Engineer: The target is holo-[acyl-carrier-protein] synthase from the Bacteroidota/Chlorobiota group: MIKGIGVDNVDVRRIARTLQQYGERFEQKIFTPEEIVYCRWSPERTAERYAARFAAKEAFAKAIGTGVRLGFRWREVSVGKEKTGRPILYLSGGMAERYGHLRSHISLSHTDDMAIAMIVLEEEL

The starting binder is: QISKKSKKKLKKLEERLDNLEENDKEQKEIKKSLRRVIKEFKSGKVKKAKKEAEELLEKVEENPEYFEYMLIVLELLDIIEEEEEKQ

The predicted pose of the binder on its target:
Amino acid sequence: MIKGIGVDNVDVRRIARTLQQYGERFEQKIFTPEEIVYCRWSPERTAERYAARFAAKEAFAKAIGTGVRLGFRWREVSVGKEKTGRPILYLSGGMAERYGHLRSHISLSHTDDMAIAMIVLEEEL
Amino acid sequence: QISKKSKKKLKKLEERLDNLEENDKEQKEIKKSLRRVIKEFKSGKVKKAKKEAEELLEKVEENPEYFEYMLIVLELLDIIEEEEEKQ
């Protein structure tokens, strides 16, 4: 049974400006150490990689519906990759305790200017 | 008695704050709190303003709907910290 769906898009240029203006203060508030390492690995792609992960975290917040007011934490929702390069969602802390029993599906796409993320959360009957 | 440079940066920040849409009652309270902190900072209460801005940051930083407010609070903290270094 589908328990939630979230979609979000993020302007890559807005993320690039935010990174330039706020630097580590922004990065460390929003992204896990693992995400920061991955996004910074390729300087040419840093902003687009952050934008995709930011969109994924926002899409997750939308998929849970009420978590934006209760218990949502940016760094407890992390985007990783399988060996195939497919994005996967990792939960930790309170997000894992509340939503870790749900099967999550994530899809990412981007252009030079926009990143989009879609998340489907389901509970098996 | 904050510097002229800080007052100029604050004016631009206040314009950004005023242009943000208020989508619920909590966002209205965040705006009100930000204006209060800015007023205290302008009056020269730099350490008090810093502490209250930090408390406000904790309140807004984890809600994606308040992301633009988080950026404003971060910029306010940068301005306050710059002024604090002069003192």

Where do they meet?

Analyst: On a mostly helical surface of the target, which offers aromatic side chains at Tyr22, Phe26 and Phe54, a loop carrying Phe72 and Arg73, and Trp74 just beyond it. Arg14, Arg25 and Lys29 add positive charge. The binder lays its fourth helix and the preceding loop across this surface. All the structures and binding effects we discuss are computational predictions, with no laboratory measurement behind them.

Engineer: With the starting binder as the baseline, what does Phe67Leu/Glu75Gln do in the fourth helix?

Analyst: It comes out behind in the prediction. The binder's Phe67 lies against the target's Arg14, Phe26 and Phe54, while leucine reaches only Phe54. Gln75 still touches the target's Tyr22 but lacks the glutamate's hydrogen bonds to it and to Gln21. Either loss could be responsible.

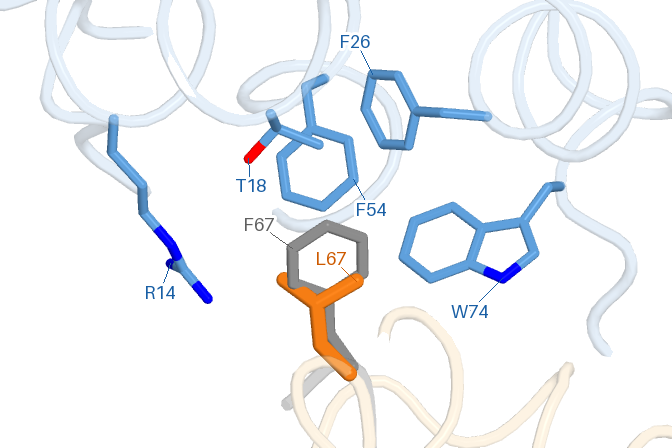
Phe67Leu near the target's Arg14, Phe26 and Phe54, with the old side chain gray, the new one orange and target residues blue. These views use one predicted model apiece and draw its polar contacts as dashes; only those that persist from model to model count as bonds in the text.

Engineer: And Phe67Met alone?

Analyst: That scores far below the baseline. The model cannot place this binder with confidence, so there are no dependable new contacts to describe. A flexible methionine may be a poor substitute for a flat ring among the target's aromatic residues.

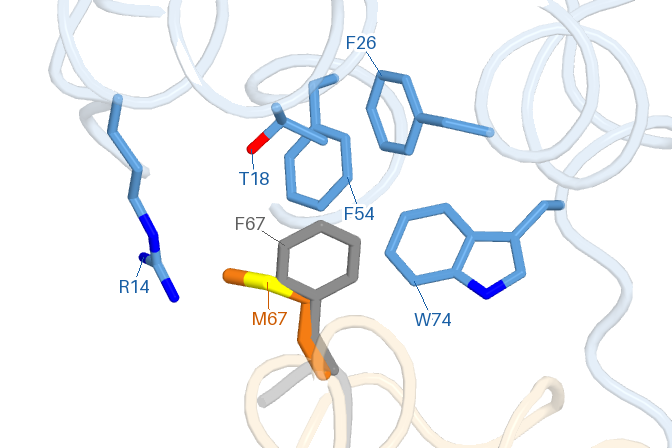
Phe67Met with the target's Arg14, Phe26 and Phe54.

Engineer: What about Glu26Tyr, in the second helix?

Analyst: The modelled interaction gets stronger, and this becomes the baseline. The glutamate has no lasting contact with the target, whereas tyrosine rests against its Val68, plausibly a useful nonpolar contact. Other contacts shift too: the binder's Leu57 meets the target's Lys29, and the binder's Glu61 takes over from Glu62 in hydrogen bonding to the target's Trp74 backbone.

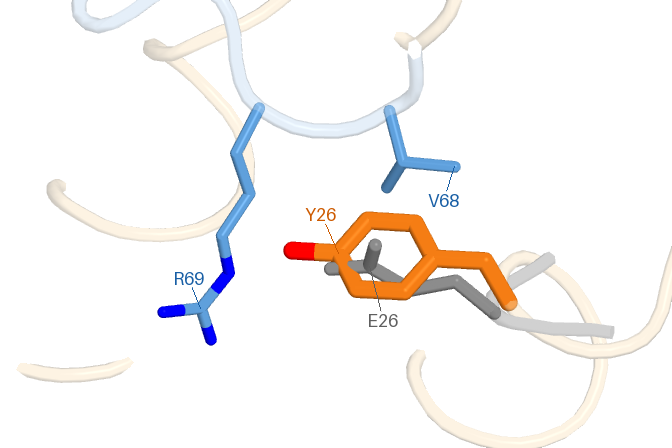
Glu26Tyr beside the target's Val68 and Arg69.

Engineer: How does Glu81Gln fare, late in the fourth helix?

Analyst: It falls behind in the prediction. The binder's Glu81 forms a salt bridge with the target's Arg25. Glutamine is similar in size but uncharged, and holds no stable contact, which suggests the charge matters. The binder's Glu61 also loses contacts with the target's Lys29 and Trp74.

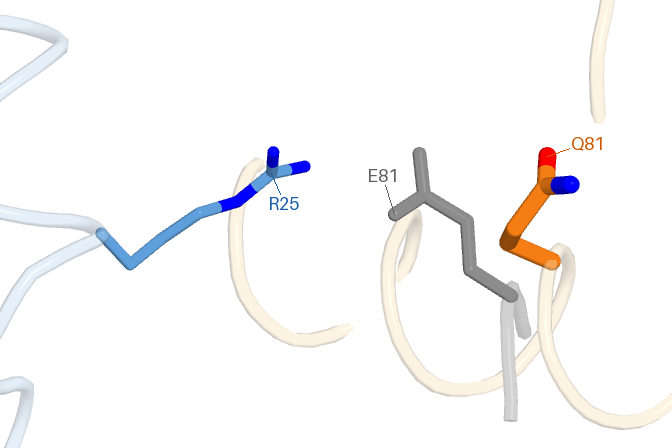
Glu81Gln and the target's Arg25.

Engineer: What happens with Glu58Asp/Asp78Asn, in the third and fourth helices?

Analyst: The pair scores above the baseline and is carried forward alongside Tyr26. Binder position 58 only brushes the target, at Arg73 before and Lys29 after. Position 78 trades its salt bridge with the target's Arg25 for a hydrogen bond to the Gln21 backbone, which asparagine's amide can donate and a charged aspartate cannot. The binder's Leu74 also gains contact with the target's Tyr22 and Phe26. Since the changes come together, neither can claim the gain alone.

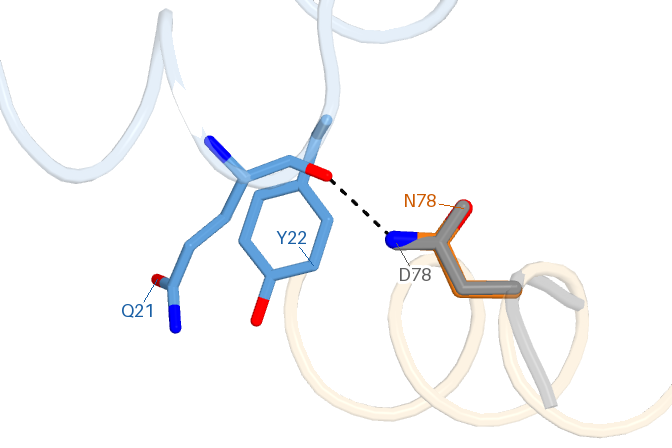
Asp78Asn near the target's Gln21 and Tyr22, with the old binder laid onto the new pose.

Engineer: What if the fourth helix takes Glu75Gly?

Analyst: The prediction is about level, so the baseline stays. Glycine gives up the glutamate's hydrogen bond and close fit with the target's Tyr22. Meanwhile the binder's Phe67 and Leu71 pick up the target's Trp74 and Thr18, respectively, which may offset the loss.

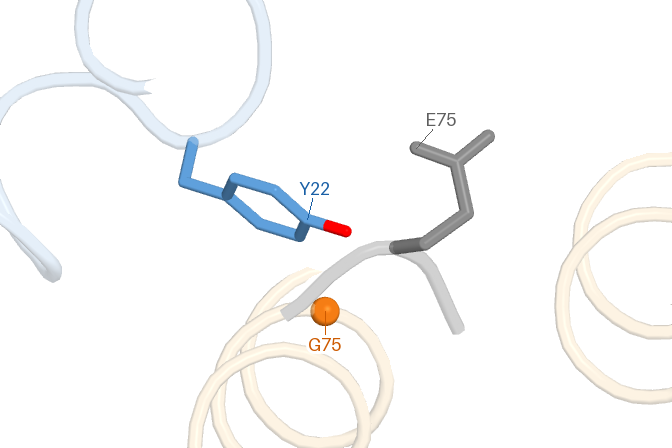
Glu75Gly next to the target's Tyr22.

Engineer: How does Phe67Met do on the present baseline?

Analyst: The modelled interaction gets weaker. Methionine keeps contact with the target's Phe54 and reaches Trp74, but lets go of Phe26. Leucine loses that same partner, so phenylalanine's broad ring seems better suited to spanning Phe26 and Phe54.

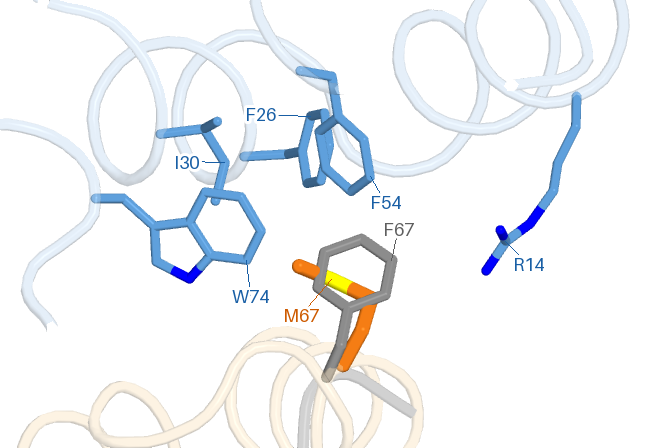
Phe67Met among the target's Phe26, Phe54 and Trp74.

Engineer: And reversing a charge with Glu81Arg?

Analyst: This design scores below the baseline. The new arginine touches the target's Arg25, but the salt bridge gives way to neighboring positive charges, which probably repel. The binder's Leu77 loses its contact with Arg25 as well.

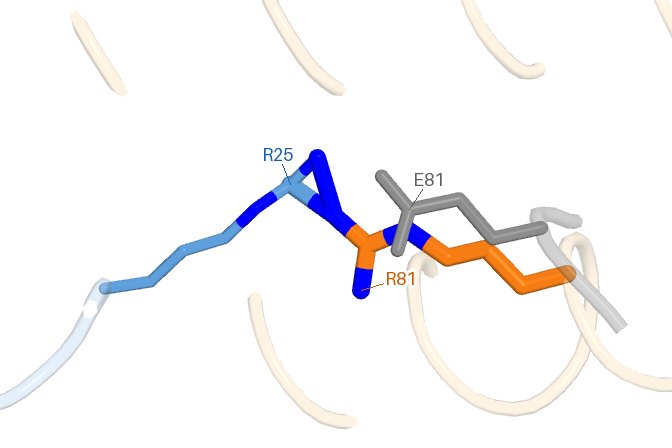
Glu81Arg alongside the target's Arg25.

Engineer: What does Glu65Asp do in the loop before the fourth helix?

Analyst: It leaves the prediction essentially unchanged and is not kept. Neither side chain engages the target consistently, so shortening it while preserving its charge presumably has little to disturb.

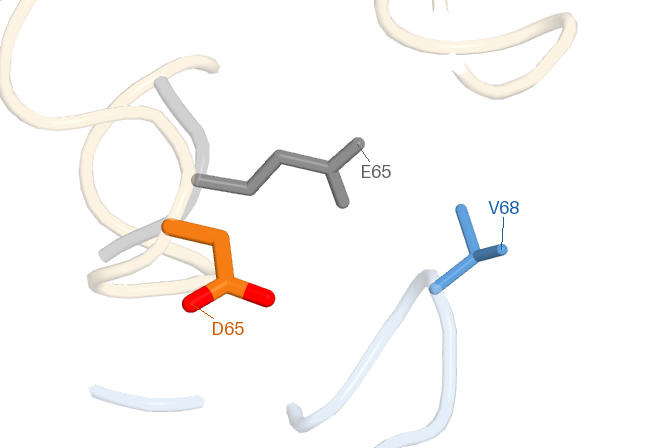
Glu65Asp with the target's Val68.

Engineer: And Asn63Phe, in the same loop?

Analyst: It scores about even with the baseline, so Asn63 remains. The asparagine only grazes the target's Val68 and Trp74, while phenylalanine settles against Thr66, Val68 and Arg69. The added contact brings no clear predicted benefit, and the contacts do not show why.

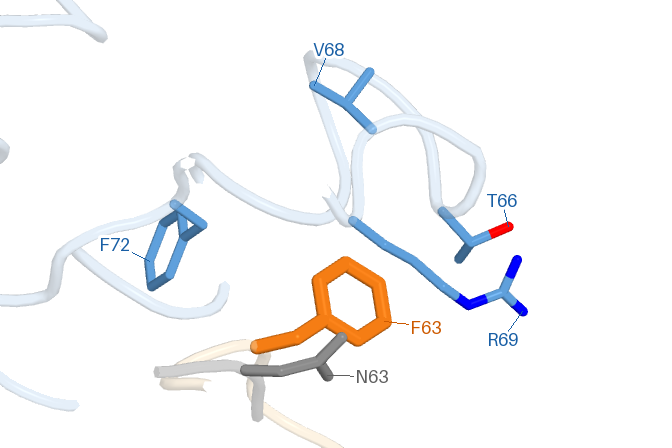
Asn63Phe near the target's Thr66, Val68 and Arg69.

Engineer: What about its neighbor, with Pro64Tyr?

Analyst: That comes out far behind in the prediction. The binder's Pro64 nestles against the target's Ala61, Phe72 and Trp74. Tyrosine keeps those partners and adds the target's Glu58, so lost contacts are not the explanation. Proline may hold the loop in a useful shape, or tyrosine may be too bulky for the spot.

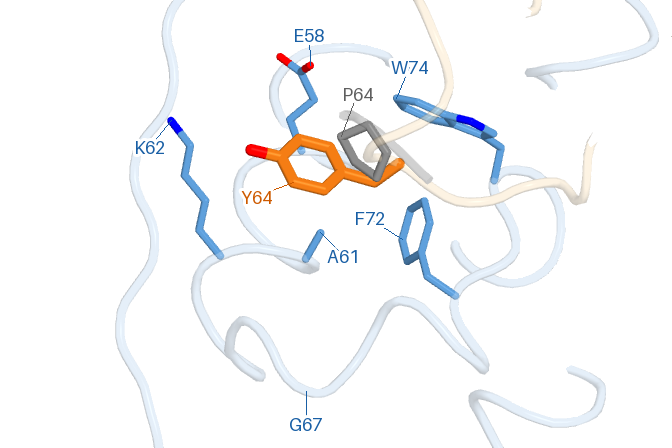
Pro64Tyr among the target's Glu58, Ala61, Phe72 and Trp74.

Engineer: How does the loop take Glu62Leu?

Analyst: The modelled interaction weakens. In the baseline, the binder's Glu62 lies against the target's Arg73 and Trp74 and hydrogen bonds to the Trp74 backbone. Leucine's side chain cannot make that bond, and it only skims the target's Arg69, Gly71 and Phe72.

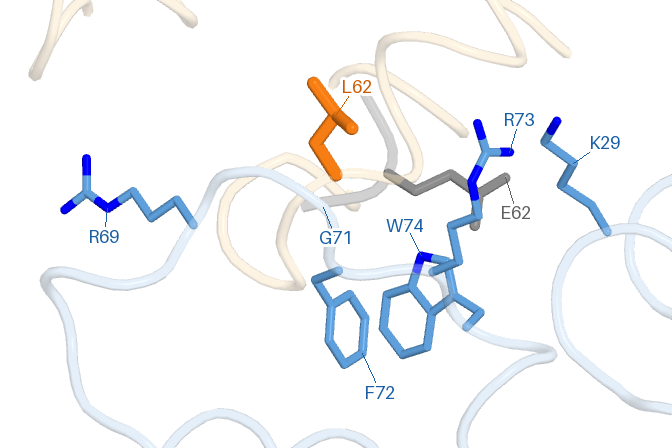
Glu62Leu with the target's Arg69, Gly71, Phe72, Arg73 and Trp74.

Engineer: And Glu62Arg?

Analyst: It also scores below the baseline. Arginine loses the glutamate's hydrogen bond and brings positive charge close to the target's Arg73. Together with leucine, this suggests the position needs a hydrogen bond acceptor, with negative charge suiting the surroundings.

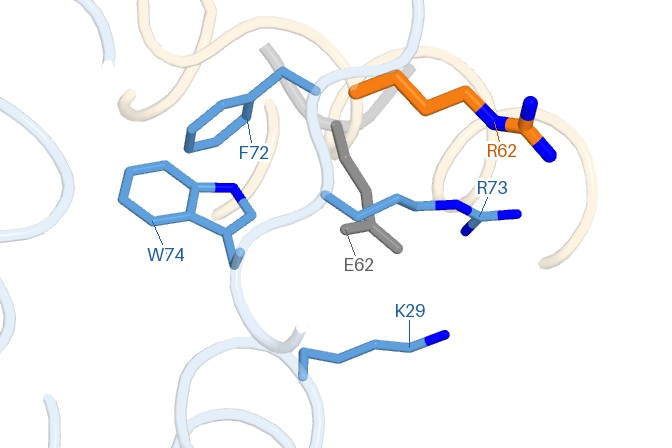
Glu62Arg near the target's Lys29, Arg73 and Trp74.

Engineer: What does Lys50Leu do in the third helix?

Analyst: It comes out ahead in the prediction and joins the baseline. The lysine just brushes the target's Arg25, and leucine makes no regular target contact, so no new contact accounts for the gain. Removing a positive charge near Arg25 may help, as might leucine's liking for helices.

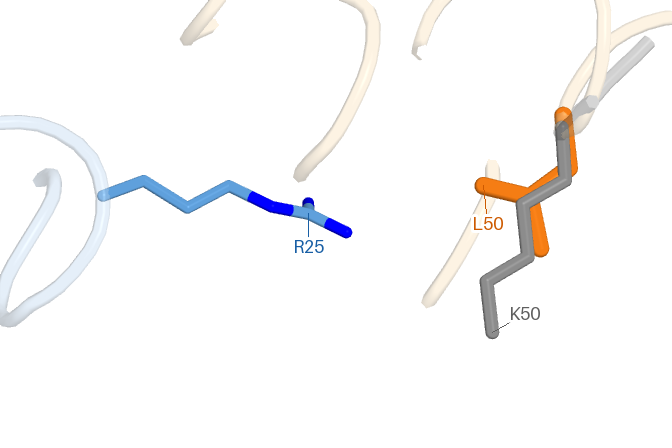
Lys50Leu and the target's Arg25.

Engineer: What about Leu10Ile/Gln27His, in the first and second helices?

Analyst: The prediction hardly moves, and neither change is kept. Neither position has a lasting target contact before or after, which fits the outcome. Elsewhere, the binder's Phe67 gains the target's Trp74, while its Glu62 stops resting on the target's Lys29.

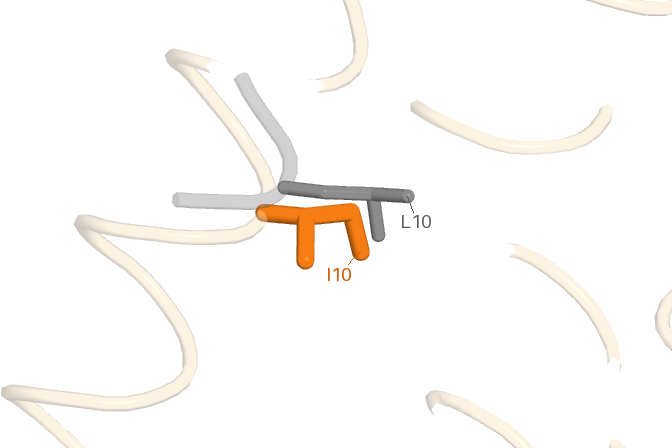
Leu10Ile, with no target residue close enough to be drawn.

Engineer: How does Lys59Phe fare in the third helix?

Analyst: The modelled interaction gets much weaker. Lysine has no consistent partner on the target, and phenylalanine finds its Arg69. However, the binder loses Glu54's salt bridge to the target's Arg25, along with Leu57's backbone hydrogen bond and Glu62's packing at the target's Lys29. Other contacts appear, but the ring may shift the binder into a less favorable position.

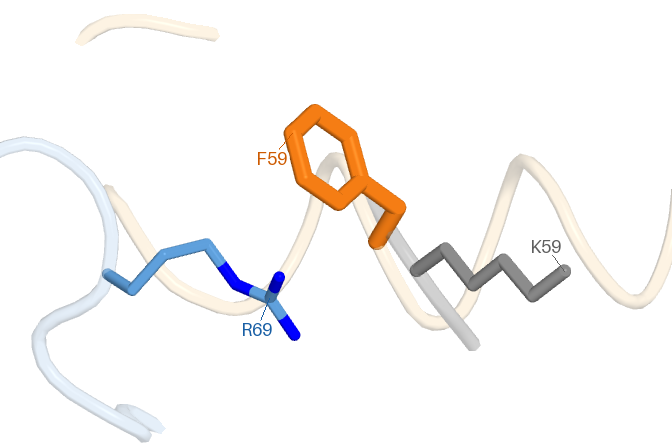
Lys59Phe by the target's Arg69, with the old binder laid onto the new pose.

Engineer: And Glu75Gly, now that Leu50 is in place?

Analyst: Here it scores below the baseline. Glycine again loses the hydrogen bond and most of the contact with the target's Tyr22, and the binder's Asn78 switches from the target's Gln21 backbone to that of Tyr22. The contacts that may have compensated earlier are not gained this time, so the cost seems to depend on the rest of the binder.

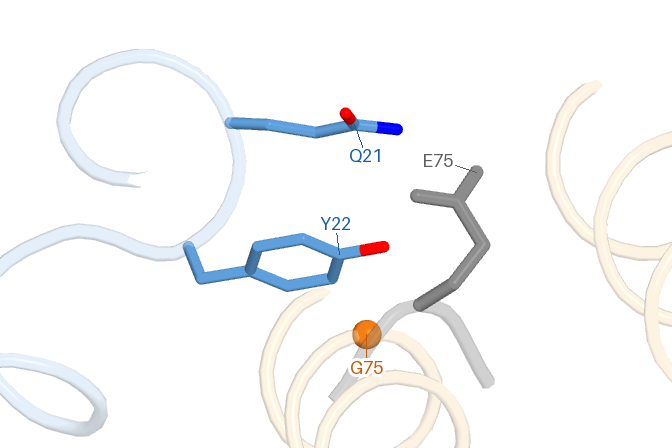
Glu75Gly beside the target's Gln21 and Tyr22.

Engineer: What happens with Glu81Asp?

Analyst: It comes out behind in the prediction. Aspartate preserves the salt bridge to the target's Arg25, but the binder's Glu54 loses its own, and the binder's Leu57 and Glu62 rearrange at the target's Lys29. The shorter side chain may reach Arg25 only at a cost to nearby contacts, so length appears to matter as well as charge.

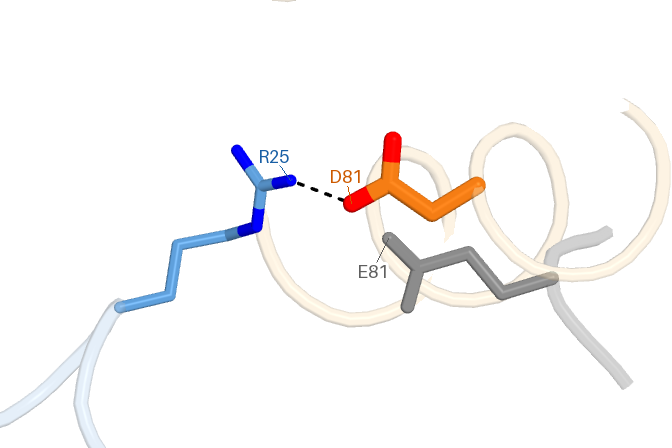
Glu81Asp with the target's Arg25.

Engineer: Which design is best overall?

Analyst: The one carrying Glu26Tyr/Lys50Leu/Glu58Asp/Asp78Asn, which scores far above the starting binder and has a confidently modelled interface: QISKKSKKKLKKLEERLDNLEENDKYQKEIKKSLRRVIKEFKSGKVKKALKEAEELLDKVEENPEYFEYMLIVLELLNIIEEEEEKQ

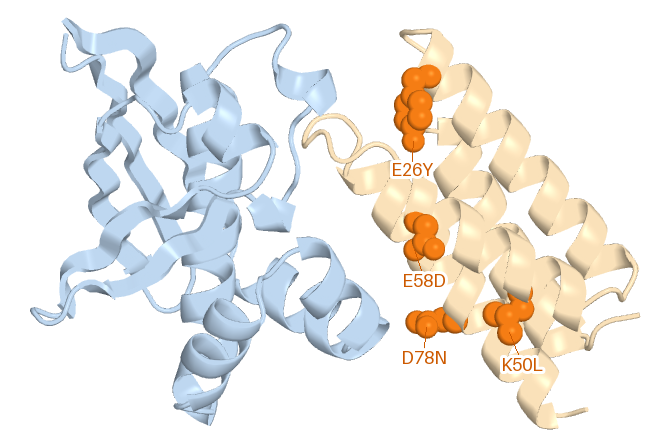
The whole final complex, with the target pale blue, the binder pale orange and side chains that differ from the start shown as orange spheres.

Engineer: So what does this target want from a binder?

Analyst: The predictions favor a nonpolar center bordered by well-placed acids. The binder's Phe67 spans the target's Phe26 and Phe54, and its compact Pro64 fits against Ala61, Phe72 and Trp74. The binder's Met70, Leu71 and Leu74 cover the target's Tyr22, Phe26 and Ile30, though no design tests them.

Around that center, the predictions favor glutamate at binder position 81 for the target's Arg25, at 62 for its Lys29 and Trp74 backbone, and, less consistently, at 75 for its Tyr22. The binder's Glu54 and Glu68, also untested, pair with the target's Arg25 and Arg14. Among the retained binder changes, Asn78 bonds to the target's Gln21 backbone but is supported only together with Asp58, while Tyr26 and Leu50 help in the prediction without holding steady target contacts in the final model.

The predictions disfavor positive charge facing the target's Arg25 or Arg73, a neutral or shorter side chain at binder position 81, and leucine at 62. They also argue against giving up the binder's ring at 67, or adding tyrosine at 64 or phenylalanine at 59, where a new contact comes with much weaker predicted binding.